The starting design was a 90-residue minibinder directed at NsrR, an HTH-type transcriptional regulator from Geobacillus kaustophilus.

Target sequence: MQLTNYTEYALRVLLFLGALDEEEKTNIKDIAAAFSISEHHLSKIVYELGKLGYIETIRGRNGGIRLAKRPAEIVIGAVVRETEENLSLVECFAAHGNECVLTPVCRLRFALHEALEAFLRVLDAYTLADLLEDRASLRSLLKERRG

Starting sequence: RPYREIVREPPPPEVLRDREFRRVLREARRYARRNRGELIISFNGYALEYGRPERSEAYSLSRGYRAIVYIYRDRDGRIVVVLVVVPVPR

Structure prediction before any mutation:
């Protein structure tokens, strides 16, 4: 199972912003340089995170991008659910029809459904703040890549 | 279709007595009723049946719990409110 690049980069953007000092702001160019991704892809992600209420853009000379919620208010499971279009482990979850065929297939579907539930349960227990426990180390790594 | 309330897994009694949880539940019920939708209450997880939520909000509860409200729409466009409570690791 693999999260989409969209979700992965959304989480990386939130980590970058969470590692900033409280009054510190950034821009798309700095974030793109830190993660070596195109500014075009990043601008789409920033726009969507703004719509979801996770980030805000401040206009003007002293403007920039920053978190709109405190890191402790950003639940990782919520971000994943809001950015993944289809969390399916097998084709029958994404079905273009109701296909629960023979008993062994139904048992597998139930087992995979429980696994997906466990995956999301773990992520619902984490916030962005939990991921920022070593903030100083994270800032140092991100500064080196910006340069 | 009329408002429905479904408890898939009830939260523990200490959550049910929590003042913030009761406030969140009251607001979730009001929102779901106003939109003639559903309210689903669950403990310790909830897998997606309705695609992506349109939005979510998290609330700190006492005794190391978190309530998360997810707003979905079903295939008919009806509002489905999912109130899930999870324990928070230290």
């Amino acid at each position: 199972m693999q999260l989409t690049n969209y979700t992965e980069y959304a989480l990386r953007v939130l980590l970058f912003l969470g590692a900033l000092d409280e009054e510190e702001k950034t821009n798309i160019k700095d974030i793109a340089a830190a993660f070596s991704i195109s500014e075009h892809h990043l601008s789409k992600i920033v726009y969507e995170l703004g719509k979801l209420g996770y980030i805000e853009t401040i206009r003007g000379r002293n403007g920039g991008i920053r978190l709109a919620k405190r890191p402790a208010e950003i639940v990782i499971g919520a971000v994943v659910r809001e950015t993944e279009e289809n969390l399916s482990l097998v084709e029958c979850f994404a079905a273009h029809g109701n296909e629960c065929v023979l008993t062994p297939v139904c048992r597998l579907r139930f087992a995979l459904h429980e696994a997906l539930e466990a995956f999301l349960r773990v992520l619902d227990a984490y916030t962005l703040a939990d991921l920022l426990e070593d903030r100083a180390s994270l800032r140092s790594l991100l500064k080196e890549r910006r340069g | 279709r009329p408002y429905r309330e479904i408890v898939r897994e009830p939260p523990p009694p200490e959550v049910l007595r929590d003042r913030e949880f009761r406030r969140v539940l009251r607001e979730a019920r009001r929102y779901a009723r106003r939109n003639r939708g559903e309210l689903i209450i669950s403990f310790n997880g909830y897998a997606l049946e309705y695609g992506r939520p349109e939005r979510s909000e998290a609330y700190s509860l006492s005794r190391g719990y978190r309530a998360i409200v997810y707003i979905y729409r079903d295939r008919d466009g009806r509002i489905v409110v999912v109130l899930v409570v999870v324990p928070v690791p230290r």

All structures and changes in binding described here were computed, not measured.

The binder rested several strands and loops against a largely helical surface. On its strands, Tyr70 lay against target Ala78 and Arg81, Ile68 and Val86 met target Asp124, and Arg66 hydrogen-bonded to the backbone of target Asp124 and Ala125. Binder Arg52, Pro53 and Ser56 gathered around target Glu82, while the binder loop from Asn44 to Leu48 reached target Arg81, Leu87, Glu117 and Arg121. Each candidate was compared with its parent sequence, the best design at that point.

## Candidate 1: A47L+Y70F+V88I

A47L+Y70F+V88I slightly outperformed the starting design in silico and became the parent sequence. Binder Phe70 stayed against target Ala78 and Arg81 but, lacking the hydroxyl, lost hydrogen bonds to Arg81 and Asp124. Binder Leu47 gave up alanine's contact with target Glu117, position 88 still only grazed target Ala125, and binder Arg66 lost its bond to that residue. These losses did not explain the gain.

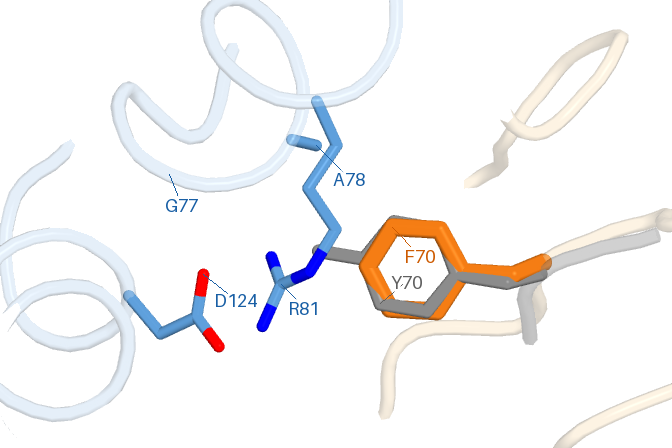
Y70F is shown with the old side chain in gray, the new one in orange, and target Gly77, Ala78, Arg81 and Asp124 in blue. The close-ups each come from a single predicted structure, whose polar contacts are dashed; the text follows the consensus of the predictions, so the two can differ.

## Candidate 2: R52L+I68H

Predicted binding was far weaker with R52L+I68H, and the pair was dropped. Binder Arg52 had rested against target Glu82, and binder Ile68 against target Asp124; the candidate could not be placed reliably. Removing a positive charge beside an acidic patch, or making a strand's packing residue polar, could each have been responsible.

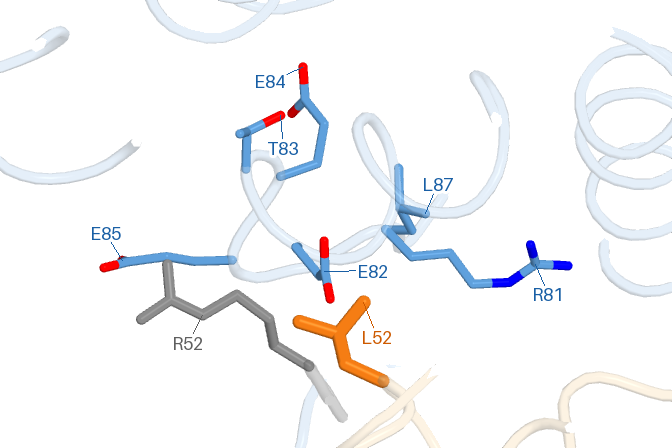
R52L is shown with target Arg81 through Glu85 and Leu87.

## Candidate 3: R55K

R55K left predicted binding essentially unchanged and was not kept. Either side chain only brushed target Glu82, so a charge-preserving swap probably had little to disturb. A new contact between binder Arg52 and target Glu84 brought no evident benefit.

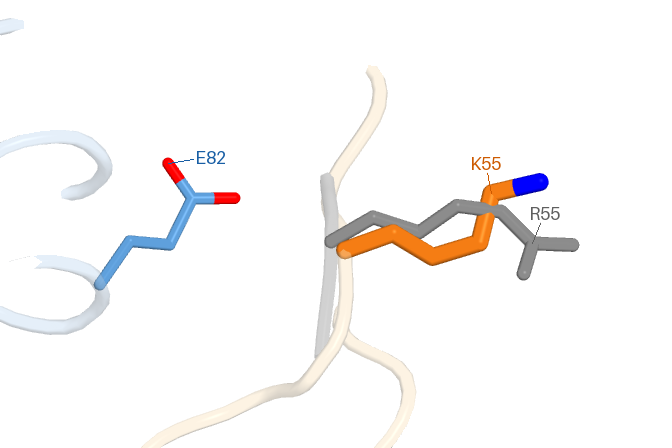
R55K is shown with target Glu82.

## Candidate 4: R66N

The single mutation R66N underperformed severely in silico and was discarded. Binder Arg66 had hydrogen-bonded to the backbone of target Asp124, and without it no dependable complex emerged. Asparagine can also donate hydrogen bonds, but it is uncharged and was probably too short to reach this helix end.

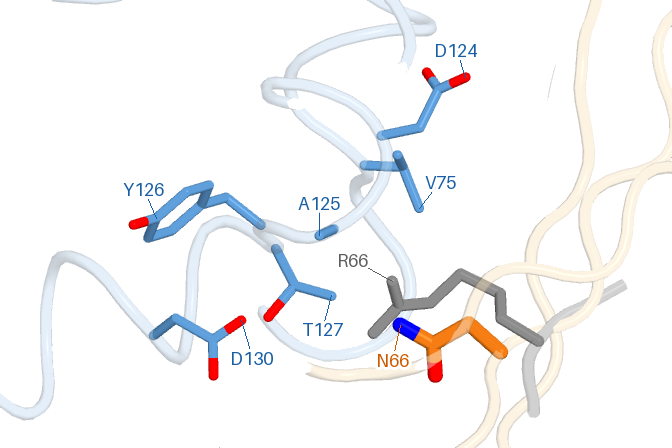
R66N is shown with target Val75, Asp124 through Thr127, and Asp130.

## Candidate 5: R52H

With R52H, the design matched the parent sequence in silico and did not replace it. Binder His52 hydrogen-bonded to and lay against target Glu85, whereas arginine had touched Glu82. Binder Tyr46 and Leu47 gained backbone bonds to target Arg81 and His113, respectively, and Leu47 took over from binder Leu48 against target Leu116. Binder Arg8 lost a salt bridge to target Glu117, and the gains and losses apparently cancelled.

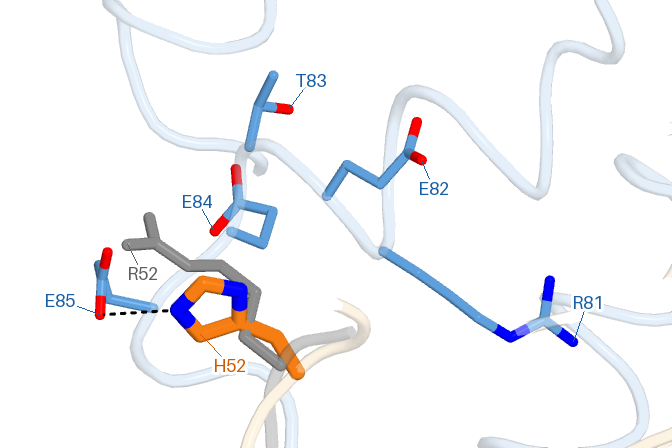
R52H is shown with target Arg81 through Glu85.

## Candidate 6: V86I

V86I made predicted binding stronger and was carried forward. Like valine, binder Ile86 sat against target Asp124. Binder Arg66 regained its bond to the backbone of target Ala125, while binder Arg8 lost its salt bridge to target Glu117. Isoleucine keeps the branching that suits a strand, and its extra carbon may have improved the fit.

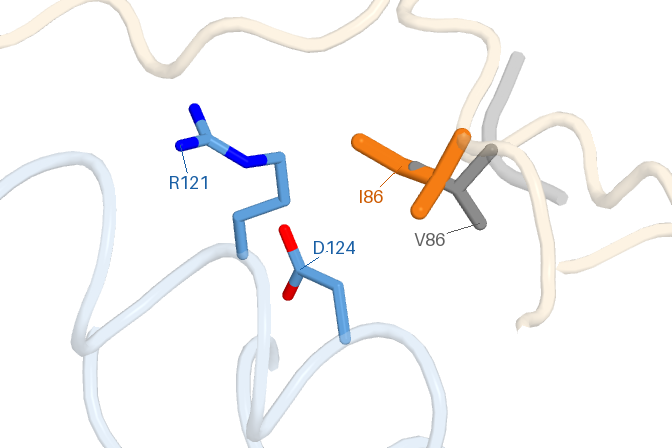
V86I is shown with target Arg121 and Asp124.

## Candidate 7: S42A

S42A made no appreciable difference to predicted binding, so the parent sequence stood. Neither side chain held a lasting contact with the target. Binder Leu47, Leu48 and Ile68 picked up contacts with target Leu120, Leu87 and Val75, respectively, to no apparent advantage.

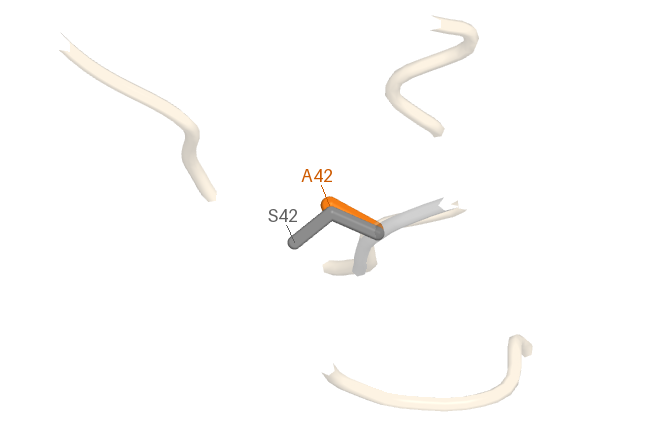
S42A is shown, with no target residue near enough to draw.

## Candidate 8: S42A+L48G

S42A+L48G outperformed the parent sequence in silico, and both mutations were adopted. Binder Leu48 had lain against target His113 and Leu116, whereas Gly48 merely grazed target Ser88; binder Ala42 remained out of contact. Since S42A alone had been neutral, the gain probably came from L48G, alone or in combination. Glycine permits backbone angles that leucine disfavors and may have let the loop settle better.

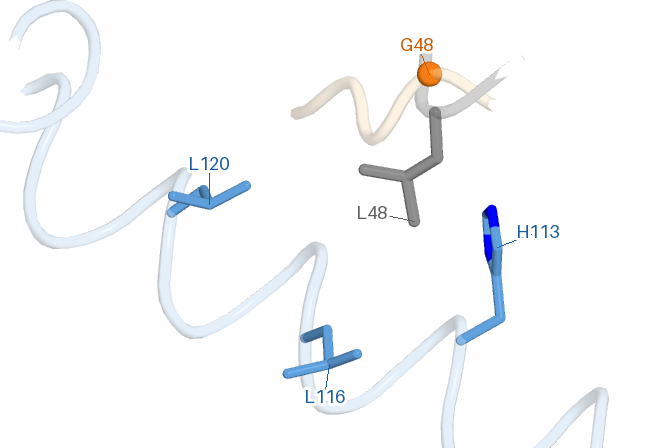
L48G is shown with target His113, Leu116 and Leu120.

## Candidate 9: G45D+I86L

G45D+I86L gave much weaker predicted binding and was rejected. Binder Gly45 had skimmed target Glu117 and Arg121, and binder Ile86 had met target Asp124, but the new complex was too uncertain to interpret. Aspartate may have strained the loop or repelled target Glu117, and leucine's different branching may have fitted poorly.

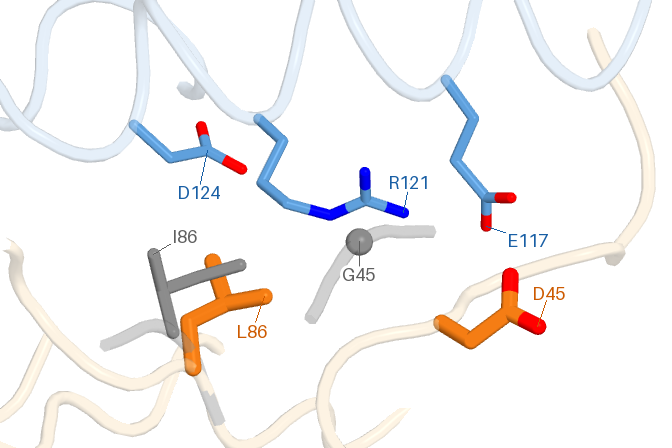
I86L and G45D are shown with target Glu117, Arg121 and Asp124.

## Candidate 10: L47A+F70Y

The double reversion L47A+F70Y was level with the parent sequence in silico and was not retained. Binder Leu47 by now formed backbone hydrogen bonds to target His113 and Glu117; Ala47 kept these, losing only the packing against His113. Binder Tyr70 recovered its bonds to target Arg81 and Asp124, and binder Ile86 reached target Ala125. However, binder Ser56 lost bonds to target Tyr54 and Lys69, and binder Glu57 lost its salt bridge to Lys69, possibly offsetting those gains.

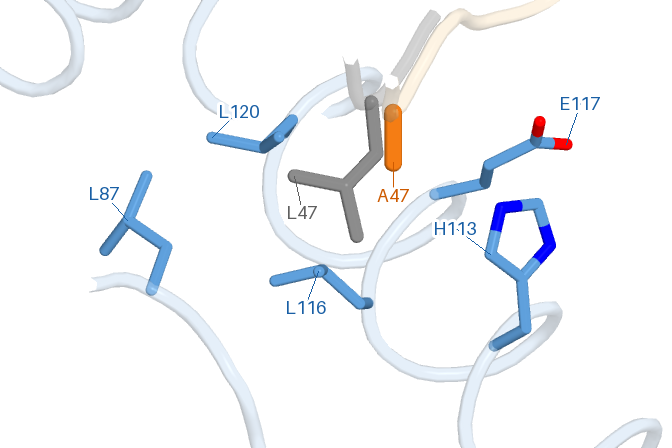
L47A is shown with target Leu87, His113, Leu116, Glu117 and Leu120.

## Candidate 11: E49W+I86K+R90K

E49W+I86K+R90K underperformed by a wide margin in silico and was set aside. No trustworthy binding arrangement was found. Of the binder residues replaced, only Ile86 had been in steady contact, with target Asp124. A flexible, charged lysine there was thus a plausible cause, despite the nearby acid, although it was not tested alone.

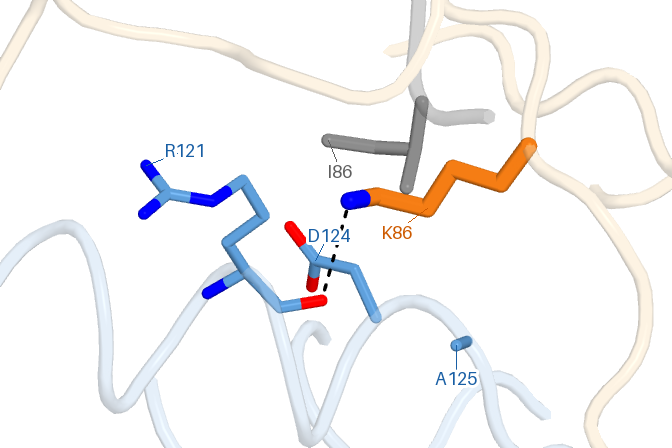
I86K is shown with target Arg121, Asp124 and Ala125.

## Candidate 12: L47F+R52T+I86Q

For L47F+R52T+I86Q, predicted binding was far weaker, and the parent sequence remained. Binder Leu47 had fitted against target His113, Leu116 and Glu117, binder Arg52 had formed a salt bridge with target Glu85, and binder Ile86 had touched target Asp124. The candidate had no well-defined position. Added bulk, lost charge and added polarity, respectively, could all have contributed.

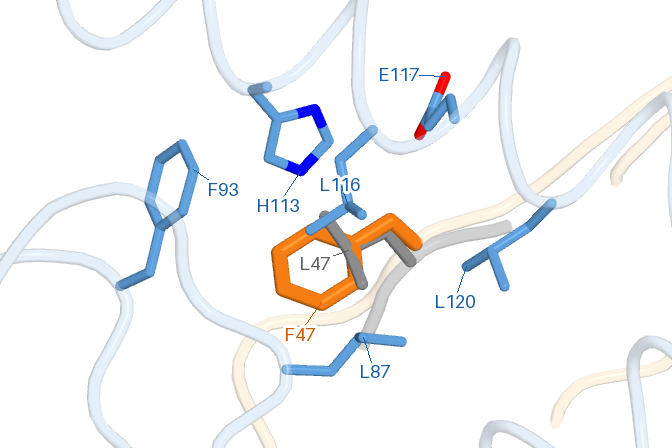
L47F is shown with target Leu87, Phe93, His113, Leu116, Glu117 and Leu120.

## Candidate 13: R66T+F70Q+I86Y

R66T+F70Q+I86Y greatly underperformed in silico and was not pursued. It replaced the binder arginine bonded to target Asp124 and Ala125, the ring against target Ala78 and Arg81, and the isoleucine against Asp124, leaving no credible docking. Given R66N, losing the arginine may have sufficed, but the effects could not be separated.

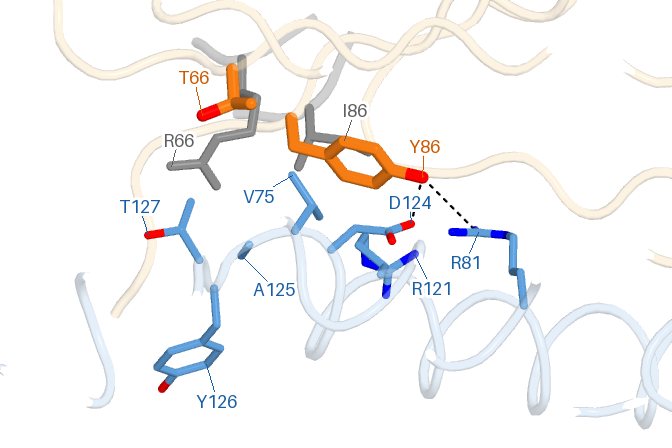
I86Y and R66T are shown with target Val75, Arg81, Arg121 and Asp124 through Thr127.

## Candidate 14: R63N

R63N yielded slightly stronger predicted binding and entered the parent sequence. This binder loop position had no persistent target contact before or after, so the contacts offered no explanation.

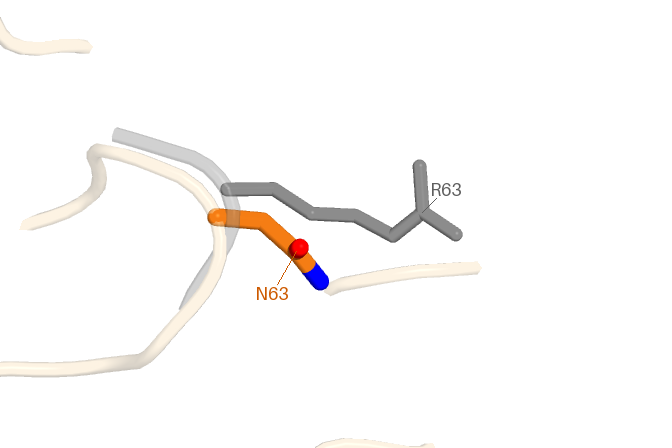
R63N is shown, with no target residue close enough to draw.

## Candidate 15: N44W+G45Y+R66Y

N44W+G45Y+R66Y made predicted binding much weaker and was discarded. Binder Asn44 had held target Arg121 through packing and a backbone hydrogen bond, with binder Gly45 alongside, and binder Arg66 had bonded to target Asp124 and Ala125. The new placement was unreliable. Two aromatic side chains may have crowded the loop, while the arginine was again lost.

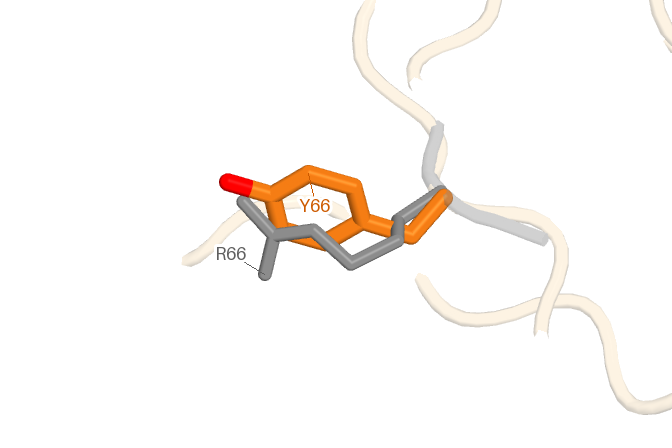
R66Y is shown with the old binder laid onto the new pose and no target residue near enough to draw.

## The resulting design and the target's preferences

Candidate 14 was the best overall, carrying S42A+A47L+L48G+R63N+Y70F+V86I+V88I. It far outperformed the starting design in silico, although its interface was predicted with only moderate confidence.

Final sequence: RPYREIVREPPPPEVLRDREFRRVLREARRYARRNRGELIIAFNGYLGEYGRPERSEAYSLSNGYRAIVFIYRDRDGRIVVVLVVIPIPR

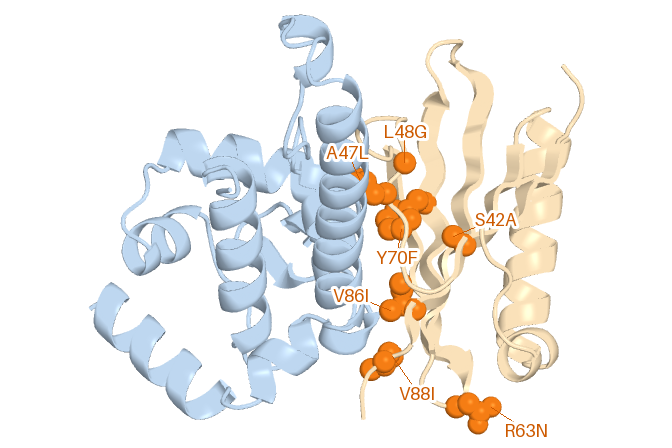
The final complex is shown with the target in pale blue, the binder in pale orange, and side chains differing from the start as orange spheres.

The predictions favored a close fit between the binder's strands and the helix end around target Asp124. Single mutations supported arginine at binder position 66, reaching the target backbone, and isoleucine over valine at 86. Binder Ile68 and an aromatic ring at 70, against target Ala78 and Arg81, completed this surface. Beside target Glu82 through Glu85, binder position 52 accepted arginine or histidine, both hydrogen-bond donors. Binder Asn44, Tyr46, Pro53, Ser56 and Glu57 supplied further contacts but were not individually tested.

Along target His113 through Leu120, the predictions favored glycine at binder position 48, next to a leucine or alanine at 47 that bonded through the backbone. They disfavored replacing binder Arg66. Leucine, lysine, glutamine or tyrosine at 86, polar replacements at 68 or glutamine at 70, leucine or threonine at 52, and bulkier residues at 44, 45 or 47 also warranted caution, although each was tested only alongside other mutations.